Q: The target is a DUF503 domain-containing protein, with this sequence: MIIGALELDLYLPEVRSLKEKRSVLKSLLARLRNTFNVAAAEVDKQDVWQSAVIGVATVTNSTRHADQIMNNAIHWIEDNYPQLMIVNHTSEIIS

The starting design is an antibody Fv: VH: QVQLVQSGAEVKKPGASVKVSCKAFGYTFTSHEIHWVRQAPGQGLEWVGWIAPSSGKTNYAQKFQGRVTMTRDTSISTAYMELSRLRSDDTAVYYCARLRNSSTRKTIWGQGTMVTVSS VL: DIQMTQSPSSVSASVGDRVTIACRASESISSFLNWYQQRPGKAPQLLIYAASRLRSGVPSRFSGSGSGTDFTLTINSLQPEDFATYYCQQYFGYLSTFGGGTKLEIK

A model of the two together, with the target as the first chain:
Amino acid sequence: MIIGALELDLYLPEVRSLKEKRSVLKSLLARLRNTFNVAAAEVDKQDVWQSAVIGVATVTNSTRHADQIMNNAIHWIEDNYPQLMIVNHTSEIIS
Amino acid sequence: QVQLVQSGAEVKKPGASVKVSCKAFGYTFTSHEIHWVRQAPGQGLEWVGWIAPSSGKTNYAQKFQGRVTMTRDTSISTAYMELSRLRSDDTAVYYCARLRNSSTRKTIWGQGTMVTVSS
Amino acid sequence: DIQMTQSPSSVSASVGDRVTIACRASESISSFLNWYQQRPGKAPQLLIYAASRLRSGVPSRFSGSGSGTDFTLTINSLQPEDFATYYCQQYFGYLSTFGGGTKLEIK
Repeated sequence: MIIGALELDLYLPEVRSLKEKRSVLKSLLARLRNTFNVAAAEVDKQDVWQSAVIGVATVTNSTRHADQIMNNAIHWIEDNYPQLMIVNHTSEIIS
Repeated sequence: QVQLVQSGAEVKKPGASVKVSCKAFGYTFTSHEIHWVRQAPGQGLEWVGWIAPSSGKTNYAQKFQGRVTMTRDTSISTAYMELSRLRSDDTAVYYCARLRNSSTRKTIWGQGTMVTVSS
Repeated sequence: DIQMTQSPSSVSASVGDRVTIACRASESISSFLNWYQQRPGKAPQLLIYAASRLRSGVPSRFSGSGSGTDFTLTINSLQPEDFATYYCQQYFGYLSTFGGGTKLEIK
């Protein structure tokens, strides 16, 4: 069993309230789950309106597939959420 | 050469069903949502729903809940939209699309499939 | 579903005119709004994304503004090739929706 784990530090410069941030993240997390069949959640900075940390996880039988999913998720976010910036990301394969 | 190629025009009677296909070329099919959008003659764009090809999960506009089914076959990179219990106001061009929100990347639309519902 | 109300439904204008098209969302969509141009017989083409950002290759006479619920598309110095129908689209929720469209007719 292979687990791919991805953590993304996000900057949301156009967000002006915590309510607005939570609405944007609700949309992002739901679409990630549906597009890539991954688990996704906000895992840190829940009370900071222009920053977020999201975690993404996938279960597969292949390290290559886990890496593909995590890389595709990053590129998909960049394509679909130009309003935010991925400041940093880290990934890990857990087997 | 990214493109979406749809099945040909269909003429159907009221009460029938139609299944439109959308085959993807030139990109990794499972990495991007496929949206379905229709346009009745002389009318505006109407979003029908989307499918995530990797998971098969779907989201439909409330108007189409219970009448539309979106599926895919990842082995042939093809998405499908089936609309049942057809009525005359379902007459439209049905597009599949890979919608993008990007400075440089194009939104990719299929050529459209005319579905005509008439007696 | 988030409703998108677009106005006017049509406008007639002359080459060189300034045209403004409005789009209103039924609830806040932040800046997650696209503008499309559709020429007769063609599929729609993305013109503006993120409410105000022009796609590469779109003429600078096009501009978008707004955030939250109220958005505008402005065409400065209208050209003959701008004859088309314009649609807004929200991509904030799980479900996308389009505005009803604005048909721009050149006098």

How does it sit on the target?

A: All structures and outcomes here are a model's predictions, plausible but untested by experiment. Numbering is sequential along each chain, and binder residues are marked VH or VL.

VH meets the target's helical residues Arg31, Asn34 and Thr35, while its CDR-H3 reaches target Asp79 and Asn80. VL lies against the target helix bearing Ser23, Val24 and Ser27, and the loop from Tyr81 to Gln83.

Q: VL Ser30, in CDR-L1, rests against target Glu20 and hydrogen-bonds to it. Is the S30R variant predicted to be the better binder?

A: No, predicted worse. The model cannot place this variant reliably, so its contacts are unknown. Arginine could pair with glutamate in principle, but a short serine may fit the spacing better.

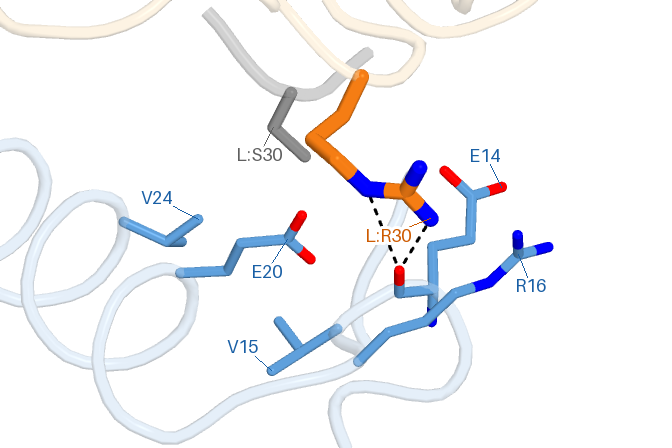
VL S30R, with the old side chain gray, the new one orange, and target Glu14, Val15, Arg16, Glu20 and Val24 blue. Only one of the repeated predictions is pictured each time, with dashes for its possible hydrogen bonds; only those that persist from model to model count as bonds in the text.

Q: VH Lys57, in CDR-H2, lies against target Asn34. Assume K57L is introduced. Is binding predicted to drop?

A: Yes, predicted to drop, with no dependable structure to inspect. A branched, nonpolar leucine may suit this polar patch less well than a flexible lysine.

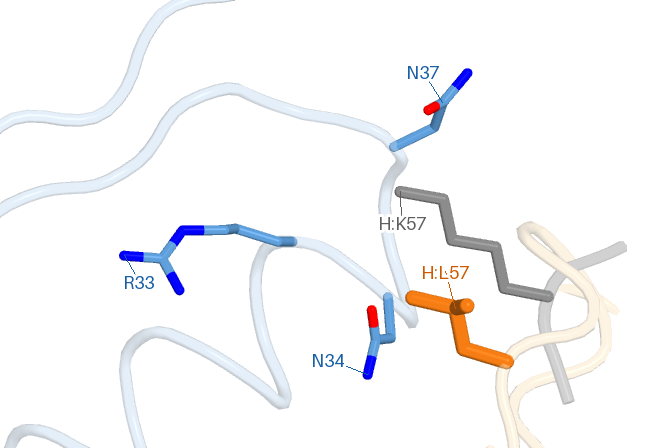
VH K57L with target Arg33, Asn34 and Asn37.

Q: VL Ala50, in CDR-L2, touches target Gln83. Is A50K expected to bind worse than the parent, the best design so far?

A: Yes, worse in the prediction. Its docking is uncertain, though lysine may simply need more room than the target loop leaves.

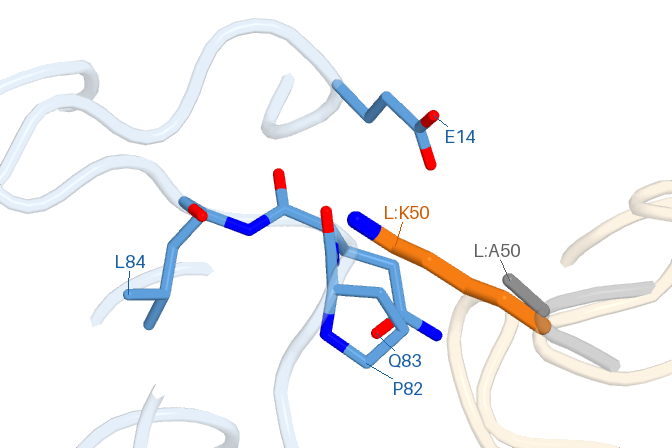
VL A50K, overlaid on the parent's pose, with target Glu14, Pro82, Gln83 and Leu84.

Q: VL Phe32, in CDR-L1, nestles against target Val24, Tyr81 and Gln83. Give me a call on F32Q: keep, cut, or indifferent?

A: Cut; predicted binding worsens, and no clear binding mode emerges. The ring probably bridges the target's helix and loop with a broad nonpolar face that glutamine lacks.

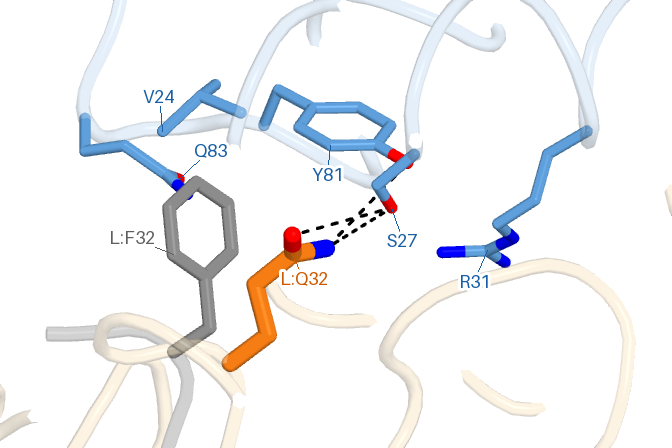
VL F32Q among target Val24, Ser27, Arg31, Tyr81 and Gln83.

Q: VH K57Q + VL S30N changes both the lysine on target Asn34 and the serine bonded to target Glu20. Is this variant predicted to bind better?

A: No, predicted worse, so the starting design remains the parent. The modelled arrangement is unreliable, and neither mutation can be blamed alone. The result is at least consistent with both positions preferring their original residues.

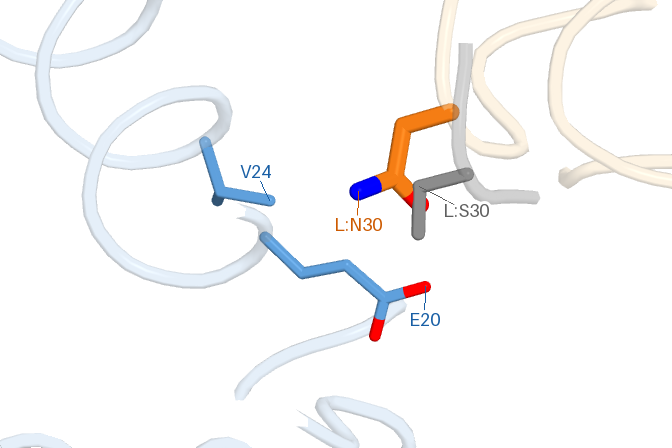
VL S30N with target Glu20 and Val24.

Q: VH Glu33, in CDR-H1, forms a salt bridge with target Arg31 and a hydrogen bond with target Thr35. With E33W, is binding predicted to drop?

A: Yes, it is predicted to fall. Where this variant sits is unclear, but tryptophan removes the negative charge and adds bulk, and either could be costly.

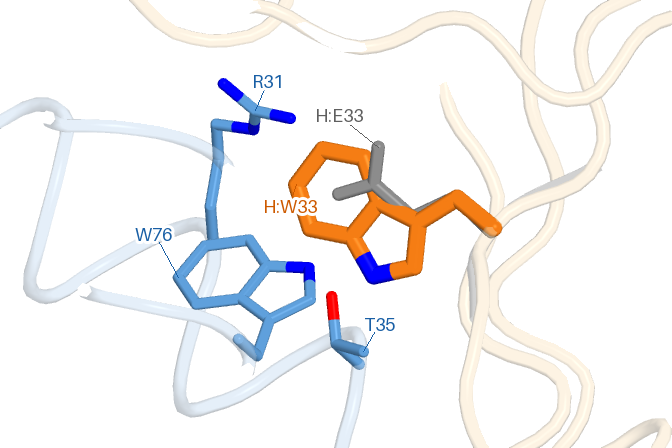
VH E33W, overlaid on the parent's pose, with target Arg31, Thr35 and Trp76.

Q: VH Asn101, in CDR-H3, touches target Asn80 and shares a backbone-to-backbone hydrogen bond with target Asp79. Is N101E a worse predicted binder than the parent?

A: Yes, worse. No trustworthy complex comes out. Asparagine's compact, neutral amide may fit here in a way that a longer acid, close to target Asp79, cannot.

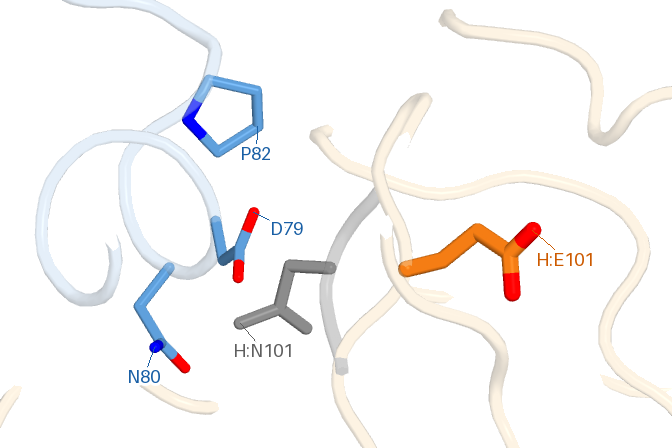
VH N101E with target Asp79, Asn80 and Pro82.

Q: And N101P, at that same VH asparagine: keep, cut, or indifferent?

A: Cut; computed binding worsens, again without a settled pose. Proline lacks both the side-chain amide and a backbone NH, and its rigid ring may distort the pairing with target Asp79.

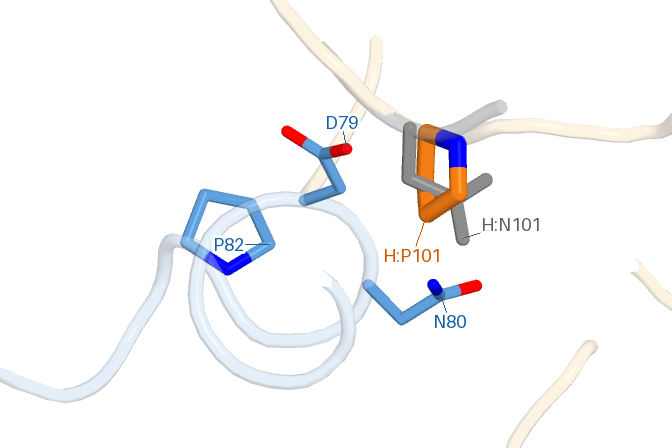
VH N101P with target Asp79, Asn80 and Pro82.

Q: VL Tyr91, in CDR-L3, hydrogen-bonds to target Gln83. Is Y91R predicted to be the better binder?

A: Yes, predicted better, and it becomes the parent. VL Arg91 hydrogen-bonds to target Asn80 and, through its own backbone, to target Arg31. VL Tyr94 also gains a hydrogen bond to target Asn34. These bonds may outweigh the repulsion from bringing two arginines close together.

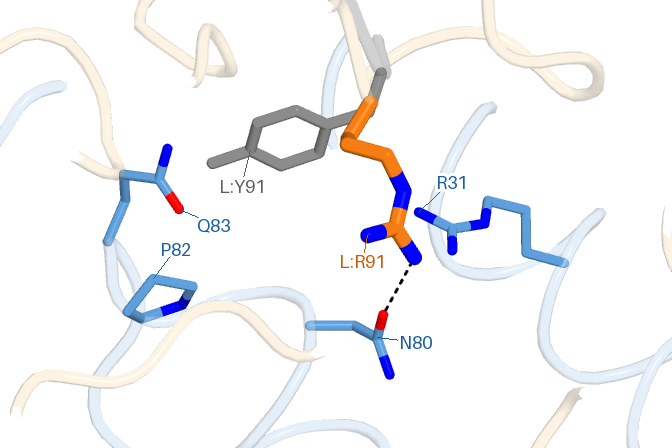
VL Y91R with target Arg31, Asn80, Pro82 and Gln83.

Q: In this parent, VH Asn101 keeps its backbone bond to target Asp79 and leans on target Pro82. Assume N101G is introduced. Does predicted binding drop?

A: Yes, sharply, and the model finds no convincing placement. Glycine can still make backbone bonds, but it gives up side-chain packing and may loosen the loop. With glutamate and proline also worse, asparagine's particular shape seems to matter.

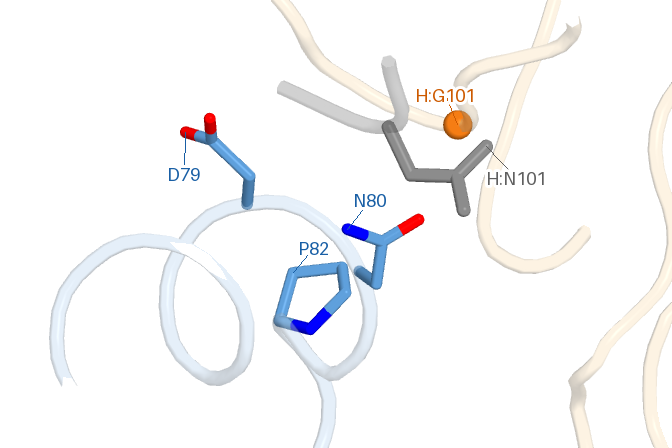
VH N101G with target Asp79, Asn80 and Pro82.

Q: VH Ser54, in CDR-H2, hydrogen-bonds to the backbone of target Thr35. VL Tyr94, in CDR-L3, touches target Ala30 and Asn34, bonding to the latter. Is VH S54Q + VL Y94L expected to bind worse than the parent?

A: No, it's predicted better, and both mutations carry forward. VH Gln54 rests on target Phe36, while VL Leu94 lies along target Ala30, Arg31 and Asn34. Elsewhere, VH Asn59 gains a hydrogen bond to target Asn34 and VL Arg53 settles against target Pro82, though VH Glu33 loses its bond to target Thr35. Better packing may repay the lost hydrogen bonds, but the two mutations' shares cannot be separated.

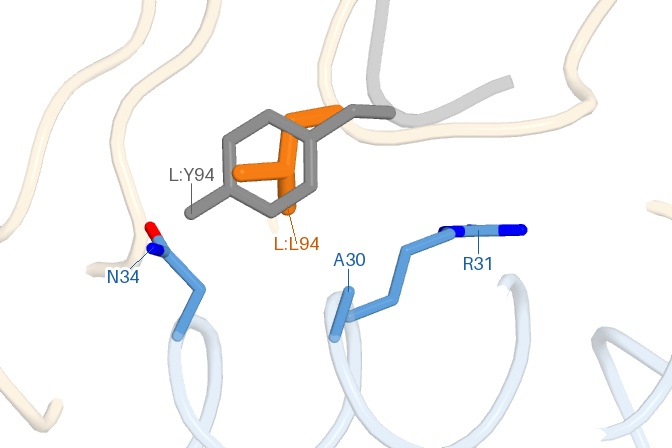
VL Y94L with target Ala30, Arg31 and Asn34.

Q: VH Ser31, in CDR-H1, hydrogen-bonds to target Asn72. What is the call on S31M: keep, cut, or indifferent?

A: Indifferent; predicted binding is about flat, so serine stays. Methionine contacts target Phe36 and Asn72 without the hydrogen bond. Meanwhile VH Ala52 loses touch with target Thr35, and VL Leu94 with target Asn34. The gains and losses plausibly cancel.

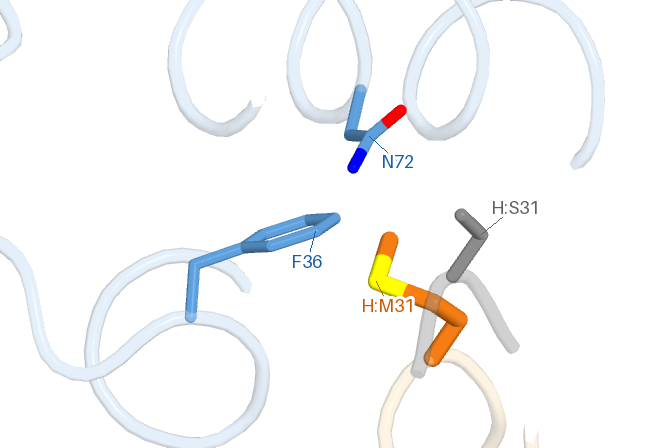
VH S31M with target Phe36 and Asn72.

Q: VL Phe92, in CDR-L3, sits against target Ser23, and its backbone hydrogen-bonds to target Ser27. Is F92T predicted to bind better?

A: No, predicted far worse. The backbone bond survives, but the contact with target Ser23 goes, as does the hydrogen bond from VL Ser31 to target Gln83. The large ring probably helps seat VL on the helix, across a gap that threonine cannot fill.

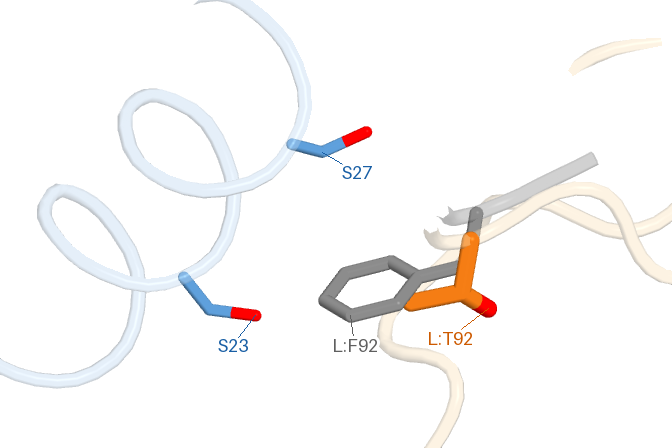
VL F92T with target Ser23 and Ser27.

Q: VH Ser102, in CDR-H3, hydrogen-bonds to target Asp79. Suppose S102T is made. Is binding predicted to drop?

A: No, predicted to stay about level, and the parent is unchanged. Threonine touches target Asp79 instead of bonding to it. VL Phe92 picks up target Val24, while VL Arg53 stops packing against target Pro82. It looks like an even exchange.

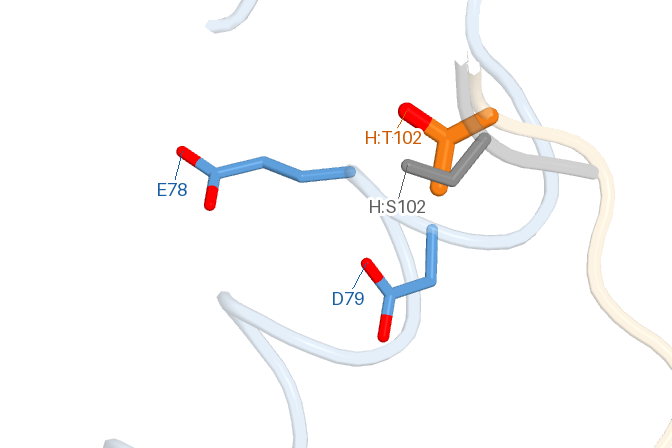
VH S102T with target Glu78 and Asp79.

Q: VH Arg100, also in CDR-H3, has a salt bridge with target Asp79. Is R100L expected to bind worse than the parent?

A: No, it's predicted better and becomes the parent. Leucine only grazes target Asp79, but VH His32 and VH Ser102 now pack against that aspartate, and VH Arg105 regains the salt bridge it has in the starting design. VH Ser31 loses its bond to target Asn72. One arginine may be enough here, with a second merely crowding its neighbours.

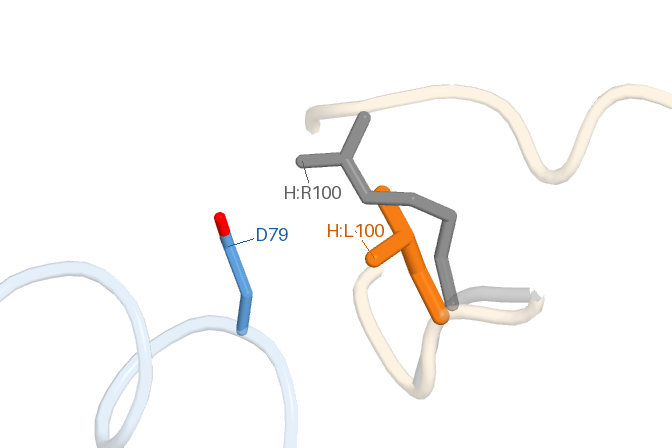
VH R100L with target Asp79.

Q: VH Trp50, in CDR-H2, presses against target Asn34. Give me a call on W50S: keep, cut, or indifferent?

A: Keep; predicted binding improves greatly. Serine makes no lasting contact with the target, and VL Leu94 loses target Ala30. However, VH Glu33 recovers its hydrogen bond to target Thr35 and packs against target Thr35 and Trp76. The benefit is probably indirect: removing the bulky ring may let the glutamate settle closer.

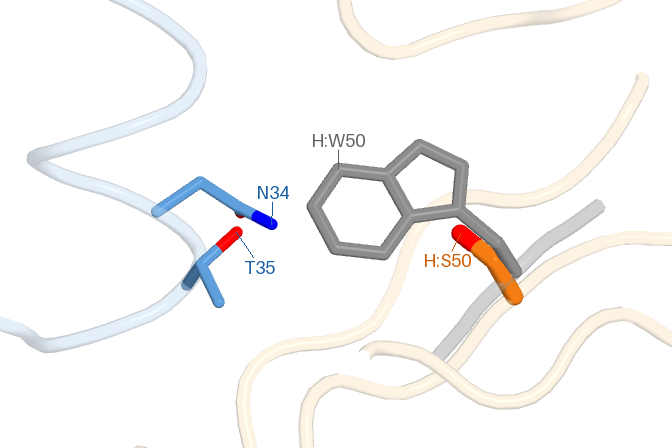
VH W50S with target Asn34 and Thr35.

Q: Which design comes out best overall?

A: The one carrying VH W50S + S54Q + R100L and VL Y91R + Y94L. It is predicted to bind far better than the start, with a confidently modelled interface.

Its sequence is: VH: QVQLVQSGAEVKKPGASVKVSCKAFGYTFTSHEIHWVRQAPGQGLEWVGSIAPQSGKTNYAQKFQGRVTMTRDTSISTAYMELSRLRSDDTAVYYCARLLNSSTRKTIWGQGTMVTVSS VL: DIQMTQSPSSVSASVGDRVTIACRASESISSFLNWYQQRPGKAPQLLIYAASRLRSGVPSRFSGSGSGTDFTLTINSLQPEDFATYYCQQRFGLLSTFGGGTKLEIK

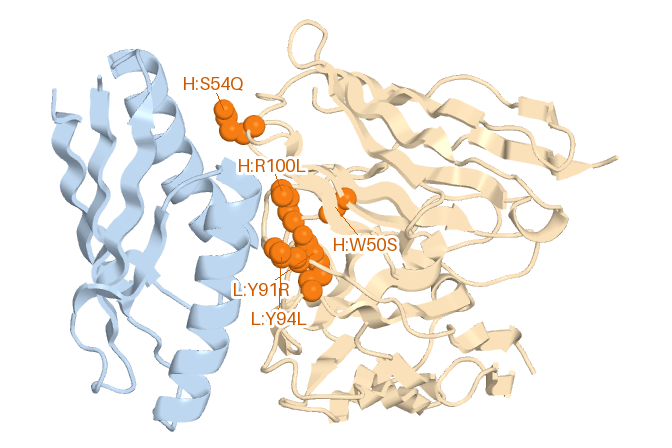
The whole final complex, with the target pale blue, the binder pale orange, and side chains that differ from the start as orange spheres.

Q: What does this target want from a binder?

A: The predictions favor an acid at VH 33, facing target Arg31, Thr35 and Trp76, with a small residue nearby at VH 50. Around target Asp79, they favor VH Asn101 for backbone pairing, VH Arg105 for the salt bridge, and leucine over another arginine at VH 100.

In VL, they favor phenylalanines at 32 and 92 against the helix bearing target Ser23 and Ser27. Arginine is preferred to tyrosine at VL 91, although its hydrogen bonds are absent from the final complex, whose contacts don't explain that preference. VH Gln54 and VL Leu94 are supported only as a pair.

The predictions argue against replacing VH Glu33, VH Asn101 or either phenylalanine, and against long, positive side chains at VL 30 and VL 50. VH 57 fares best as lysine, while the mutations tried at VH 31 and VH 102 make little difference. Throughout, judge a side chain by its neighbours' contacts as well as its own, since giving up one direct contact can improve the modelled fit around it.